A phenylalanine exposed on a helix, with leucines nearby and a patch of lysine and arginine to one side, marked the binding site on mitochondrial ATP synthase regulatory component factor B from Rhabditida. All structures and outcomes described here were computed, and none came from a binding experiment.

Target sequence: MMGIRRLQDKFIVALGQHNIPGLRWVLEGFNYYDTQRVKEVGAERAAAEWIVRCGGKVKFAEIGDNFDDYNVLIKRTAQLDPRVPADNVTIETIWAENASVTGFGCRHFENLKSIKNAHFIGCKNLHDFGIEYIGQHVGDRLKVLQISDCRRITEFGLEHLKYFSALDRLILTNLKGVHGKSKMAEKLQKMPALQNTKLEIDI

Starting minibinder, 78 residues: SYKEERREILDDAESLLRIAERPRMNPEFEREILKTFLKVMKGFLSPDDYKELVDMVEKGKSLKEAIKFAIRVLRRSQ

Computed backbone of the complex, before any changes:
């Protein structure tokens, strides 16, 4: 209940700041980076809440279960005290499969400490800008990145892969918005940040 | 172009459906989203389909149900 009221308040703020009619501003309300919530529960839990409310799944390094139900996530993490080190959780893996994440929402990658795997599959509102945010904040430690069936990603978004210097695997499949696919694939093979990366490219 | 705008609105609606399928919303909040949804759909649905959508909402159908209907209609007309 309290989480829903909080989202309603965020819609009011977003509307006042952007004055953008249409469904897009509603979606950005669910992607809003809530600095007060981050102060209350920390960046890791706030990001997990974001992913799960947008229809994704998360795995914390410290907990065996995966979380894909918002109420289950809140109930499980409500038992944790962010001020107690033994209660801290860090995200290991994000699966955003057909999730309602946006480029703006990718600010939630800020200050994630243990993330290793990020999968974006069928994210219809994930823009190029989101890739840049992810790369700038966690690109030096992310081990697996998948971007598949994300129709808004273009060849310009793939230029941001230069920030992902720690990848073991990069999976790029079915990216309908990318033009010059052969040239982009060649460029990715020569990209210095990806020199030790297994490239699974079928764009 | 109108065709490109229809594709974008379909993508946005599918994303909103994903959210609407998950947590139960505050009824007041759901009603505000429904108002916005109806306003947007008026520009993309035929008059007959729009009337059917409005009727669903007035009869108390959920945001999820309204979005599913609109997606079905939008997909049929490309």
């Amino acid at each position: 209940m309290m989480g829903i009221r909080r989202l309603q308040d965020k819609f009011i703020v977003a509307l006042g700041q952007h004055n953008i009619p249409g469904l897009r501003w509603v979606l950005e309300g669910f992607n809003y980076y809530d600095t007060q919530r981050v102060k209350e529960v920390g960046a890791e839990r706030a990001a997990a809440e974001w992913i799960v409310r947008c229809g994704g799944k998360v795995k914390f390094a410290e907990i065996g279960d995966n979380f894909d139900d918002y109420n289950v996530l809140i109930k499980r993490t409500a038992q944790l005290d962010p001020r107690v080190p033994a209660d801290n959780v860090t995200i290991e893996t994000i699966w955003a499969e057909n999730a309602s994440v946006t480029g703006f929402g990718c600010r939630h990658f800020e200050n994630l400490k243990s993330i290793k795997n990020a999968h974006f599959i069928g994210c219809k509102n994930l823009h190029d800008f989101g890739i840049e945010y992810i790369g700038q904040h966690v690109g030096d430690r992310l081990k697996v990145l998948q971007i598949s069936d994300c129709r808004r990603i273009t060849e310009f978004g793939l230029e941001h892969l230069k920030y992902f210097s720690a990848l073991d695997r990069l999976i790029l499949t079915n990216l309908k918005g990318v033009h010059g696919k052969s040239k982009m694939a060649e460029k990715l093979q020569k990209m210095p940040a990806l020199q030790n990366t297994k490239l699974e490219i079928d764009i | 172009s109108y065709k490109e705008e229809r594709r974008e609105i379909l993508d946005d609606a599918e994303s909103l459906l994903r959210i609407a399928e998950r947590p139960r919303m505050n009824p007041e909040f759901e009603r505000e989203i429904l108002k916005t949804f109806l306003k947007v759909m008026k520009g993309f649905l035929s008059p007959d389909d729009y009337k059917e959508l409005v009727d669903m909402v007035e009869k108390g159908k959920s945001l999820k149900e309204a979005i599913k209907f609109a997606i079905r209609v939008l997909r049929r007309s490309q």

The first helix of the binder ran from the target's basic patch (K124, R151, R152) past L27 to F30. A loop led into the second helix, which lay against target F11, L23, V26 and F30. Each variant was made from, and compared with, the best design so far, termed the reference.

Round 1 introduced N26I, and the modelled interface improved. In the binder's loop, asparagine had only grazed target R5 and Q8, whereas isoleucine packed against Q8 and formed a backbone hydrogen bond with it. The nonpolar side chain probably helped seat the loop on this target helix. Binder D11 also gained a salt bridge to target R152, and the variant became the reference.

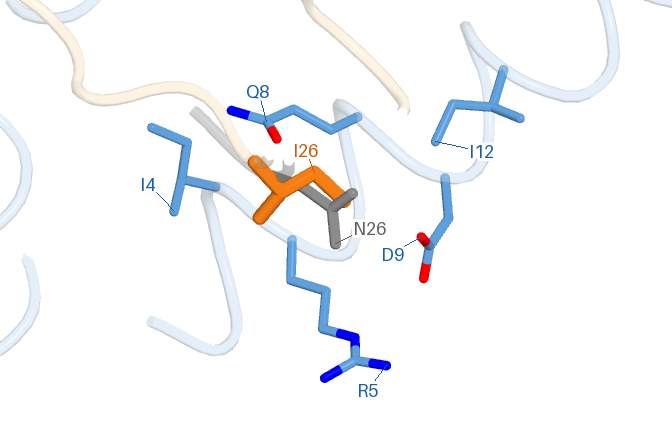
N26I near target R5, Q8 and I12, with the old side chain in gray, the new one in orange and target residues in blue. Dashes in these pictures mark polar contacts in a single prediction; the text goes by what most predictions agree on, which may be fewer bonds.

In round 2, E8A/L16F/E32Q ranked far lower, and no reliable binding pose emerged. Binder E8 had lain at the fringe of target R24 and R152, L16 had rested on target L27, and E32 on target L15. Crowding by phenylalanine or the loss of two negative charges could have been responsible.

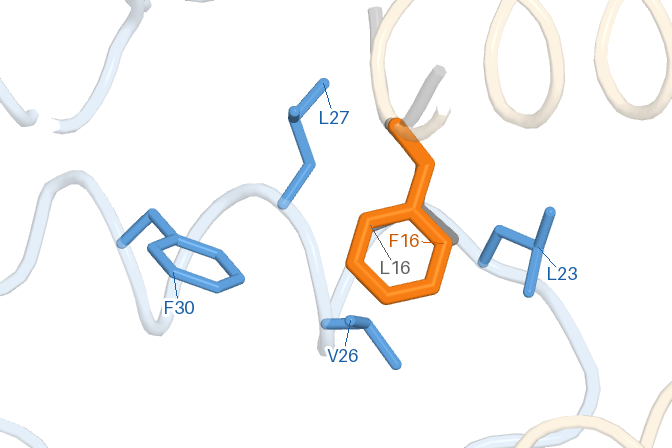
L16F beside target L23, V26, L27 and F30.

L16I, tested alone in round 3, was predicted to impair binding. Its pose was also uncertain, so new contacts could not be assigned. Isoleucine matches leucine in size but branches closer to the backbone, which suggested that shape mattered beside target L27.

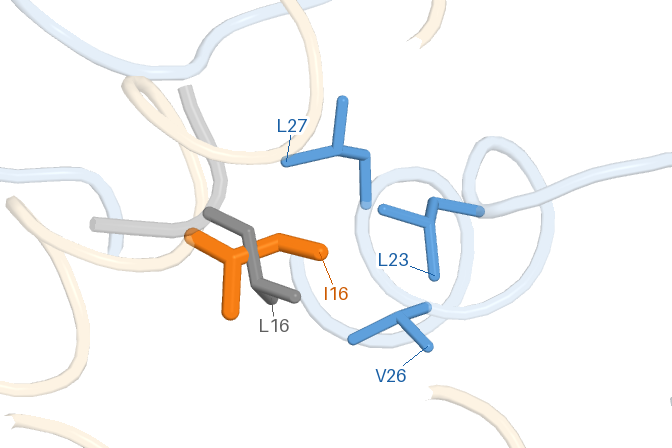
L16I with target L23, V26 and L27.

Round 4 combined I26V/E28Q/I33K and gave a much poorer predicted binder that could not be placed with confidence. The changes shortened the loop side chain on target Q8, neutralized a glutamate near target I12 and put a charge beside target L15 and V26. Lysine in those greasy surroundings was a plausible cause, though it was not tested separately.

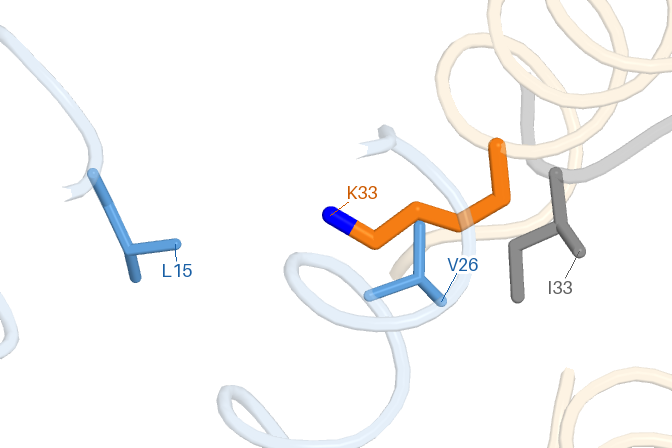
I33K next to target L15 and V26.

With L16F/I19T/T36A in round 5, the modelled interface deteriorated sharply, leaving no dependable pose. Besides enlarging the residue on target L27, the variant made binder position 19 smaller and more polar where it had covered target F30 and S100. It also trimmed the threonine that had met target W25. Any of these could have weakened packing.

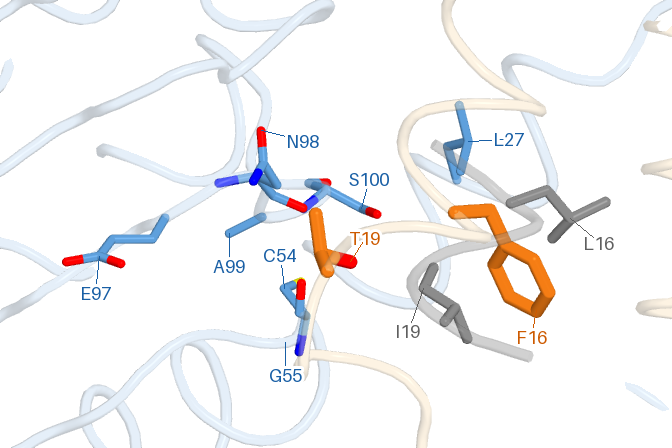
L16F and I19T, overlaid on the reference pose, with target L27, C54 and S100.

R22N/R24P/F29M, in round 6, was predicted to stabilize the complex substantially. At the end of the binder's first helix, R22 had leaned on target G55, while N22 hydrogen-bonded to the backbone of target D68. Binder R24 had lacked a steady partner, but proline packed on target Y70, made a backbone hydrogen bond to target Q8 and may have stiffened the loop. M29, in the second helix, kept the contacts of phenylalanine with target Q8, F11, I12 and F30. All three changes were carried forward, although this round could not apportion the gain.

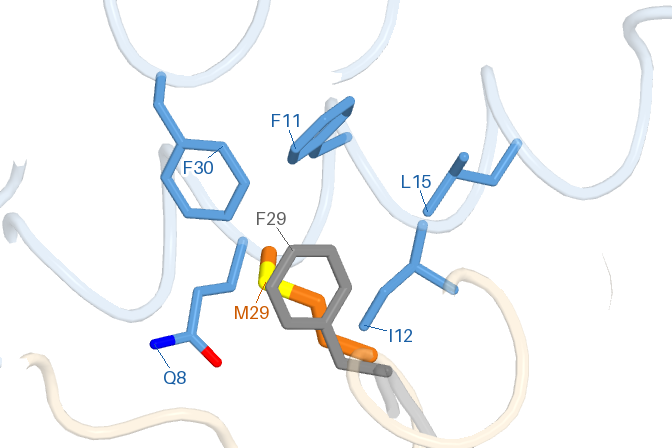
F29M among target Q8, F11, I12 and F30.

Round 7 tested S15F/R18N/I19V, which ranked far lower and yielded no trustworthy pose. Binder S15 had fitted against target L27 and S100 and hydrogen-bonded to N125, while R18 had reached the backbone of target G55, E97 and N98. A bulky ring and a short amide seemed ill suited to these roles, but the accompanying truncation beside target F30 may also have contributed.

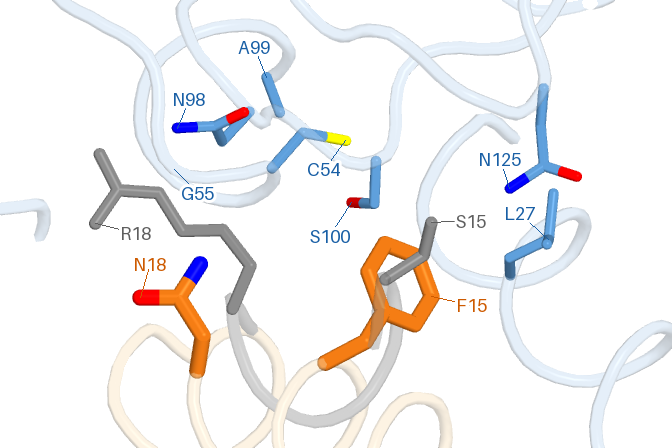
S15F and R18N facing target L27, G55, N98, S100 and N125.

On its own in round 8, I19V was a poorer predicted binder. Valine still touched target F30 but no longer packed on S100. The extra carbon of isoleucine was apparently needed to span the two.

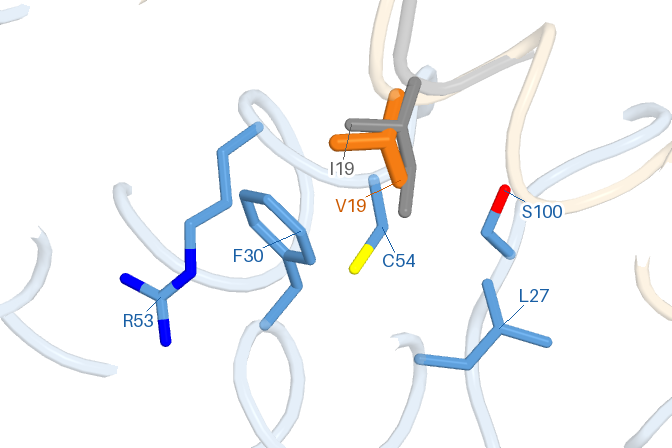
I19V near target F30 and S100.

In round 9, I9W/L16Y/P24D was predicted to impair binding severely, and the pose was unresolved. Large aromatics replaced the binder's aliphatic residues on target L23 and L27, and aspartate replaced the proline on target Y70. Every substitution of L16 had thus accompanied an uncertain pose, although only L16I isolated that position.

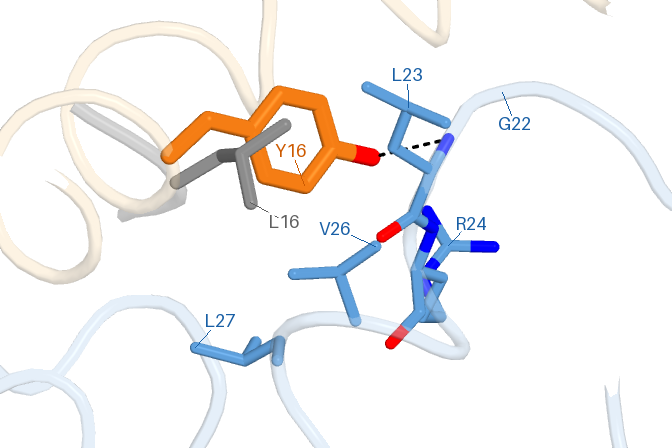
L16Y alongside target L23, V26 and L27.

E8N ranked lower in round 10. Asparagine formed a hydrogen bond to target R152, which the binder's glutamate had scarcely contacted. The new bond may not have compensated for removing a negative charge near target R24 and R152, since electrostatic attraction needs no close contact.

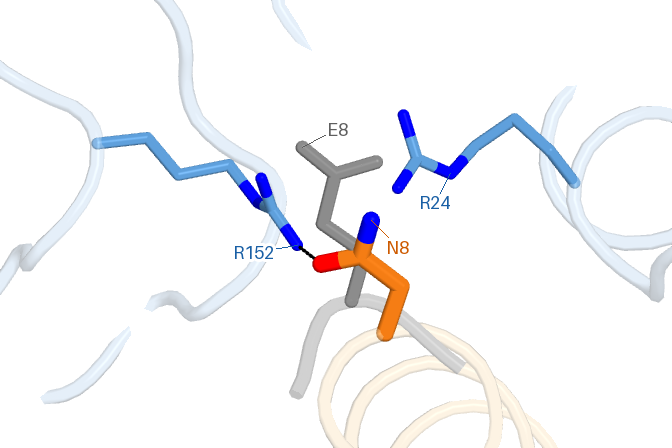
E8N with target R24 and R152.

Round 11 made the reversion M29F, which was predicted to destabilize the complex. Both side chains packed on target Q8, F11, I12 and F30, so the contacts did not explain the difference. Flexible methionine may have fitted this surface more comfortably than a rigid ring.

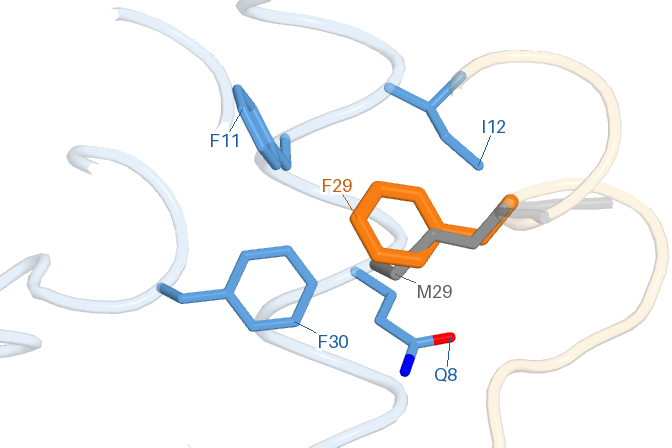
M29F amid target Q8, F11, I12 and F30.

When I19N was introduced in round 12, the modelled interface deteriorated markedly. Asparagine stayed against target F30 and exchanged packing on S100 for a hydrogen bond. Farther along the binder helix, D11 lost its salt bridge to target R152, D12 switched its bridge from target R24 to R152, and E14 lost packing on target K124. Together with I19V, this pointed to a need for both nonpolar character and sufficient length.

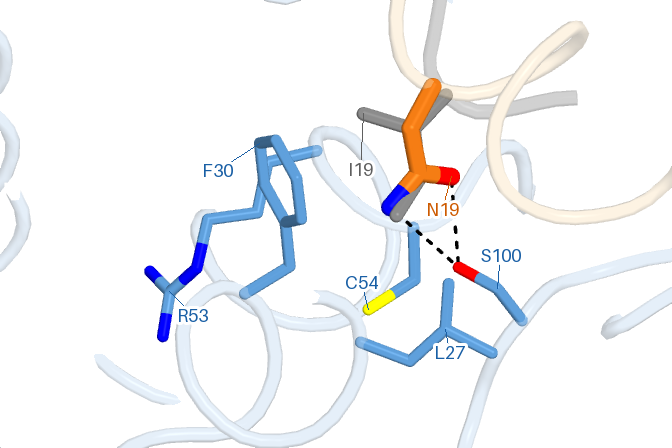
I19N adjacent to target F30 and S100.

Round 13 produced a poorer predicted binder with E8Y. Tyrosine packed on target R152, and binder E32 gained contact with target I12 as binder I26 lost it. As with asparagine, closer contact came with a lower rank, consistent with the negative charge being the useful feature.

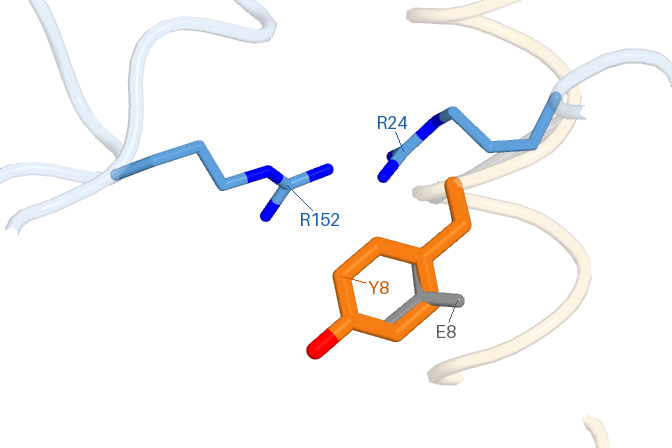
E8Y beside target R24 and R152.

N22Y, in round 14, was predicted to destabilize the complex considerably. The ring packed on target F30, R53 and Y70, but the hydrogen bond to the target D68 backbone disappeared, as did the salt bridge from binder D11 to target R152. Added bulk at the helix end may have shifted the binder.

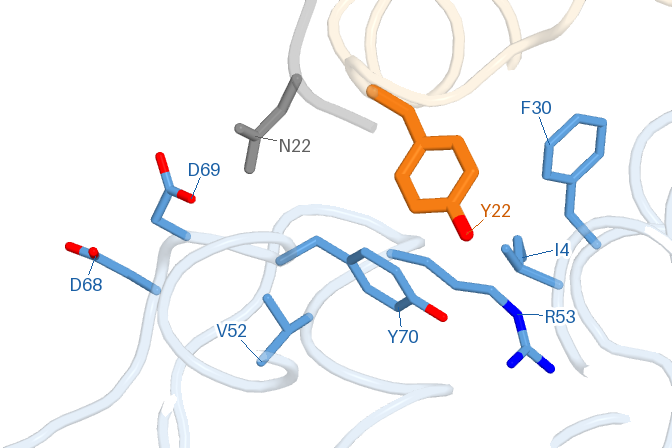
N22Y near target F30, R53, D68 and Y70.

In round 15, P23F was predicted to improve binding. Proline in the binder's loop had only brushed target Y70, whereas phenylalanine nestled among target I4, Q8, F30, R53 and Y70. Binder N22 gained packing on target G55, and binder E32 left target L15. The loop position probably let a ring fill this partly aromatic hollow more easily than position 22 had. The variant became the reference.

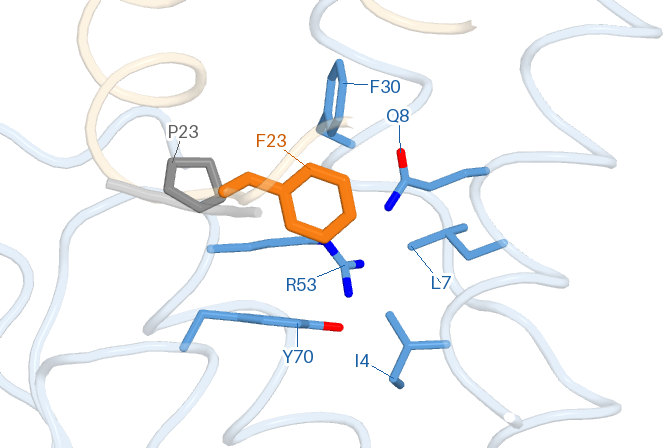
P23F among target I4, Q8, F30, R53 and Y70.

Round 16 applied I9Y/R18E/F23A, which ranked far lower. Tyrosine made only marginal contact with target L23, where isoleucine had packed. Glutamate still touched target G55 but lost arginine's hydrogen bonds, as expected for a side chain that cannot donate to backbone carbonyls. Alanine retained contact only with target F30 and R53, and binder D11 lost its salt bridge to target R152. These losses could not be weighed separately.

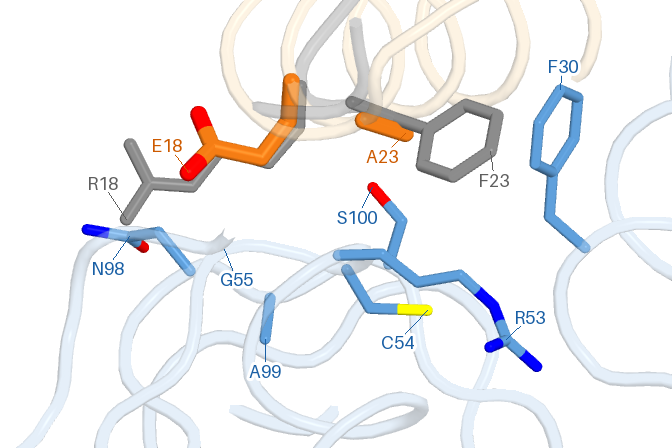
R18E and F23A with target F30, R53, G55 and N98.

The best design overall came from round 15 and carried R22N/P23F/R24P/N26I/F29M. It ranked far higher than the starting design and had a confidently modelled interface.

Final sequence: SYKEERREILDDAESLLRIAENFPMIPEMEREILKTFLKVMKGFLSPDDYKELVDMVEKGKSLKEAIKFAIRVLRRSQ

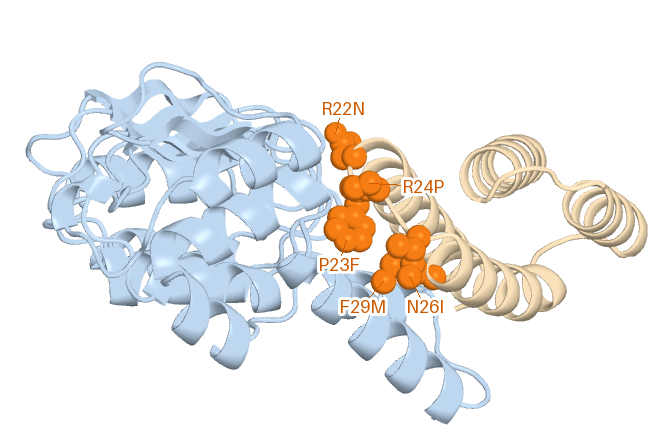
The final complex, with the target in pale blue, the binder in pale orange and side chains that differ from the start as orange spheres.

For this target, the predictions favored nonpolar cover around its F30 and neighboring Q8, supplied by isoleucine at binder positions 19 and 26, an aromatic ring at 23 and methionine at 29. They also favored leucine at 16 and a negative charge at 8. Binder D11, D12 and E14 paired with the target's basic patch, S15 and R18 supplied hydrogen bonds to its loops, and I9, I33, F37 and V40 covered its hydrophobic helices. None of these was varied alone, and support for N22 and P24 came mainly from a combined change. The predictions argued against shorter or polar residues at binder position 19, aromatics at 22 or 29, and trading the charge at 8 for a closer contact.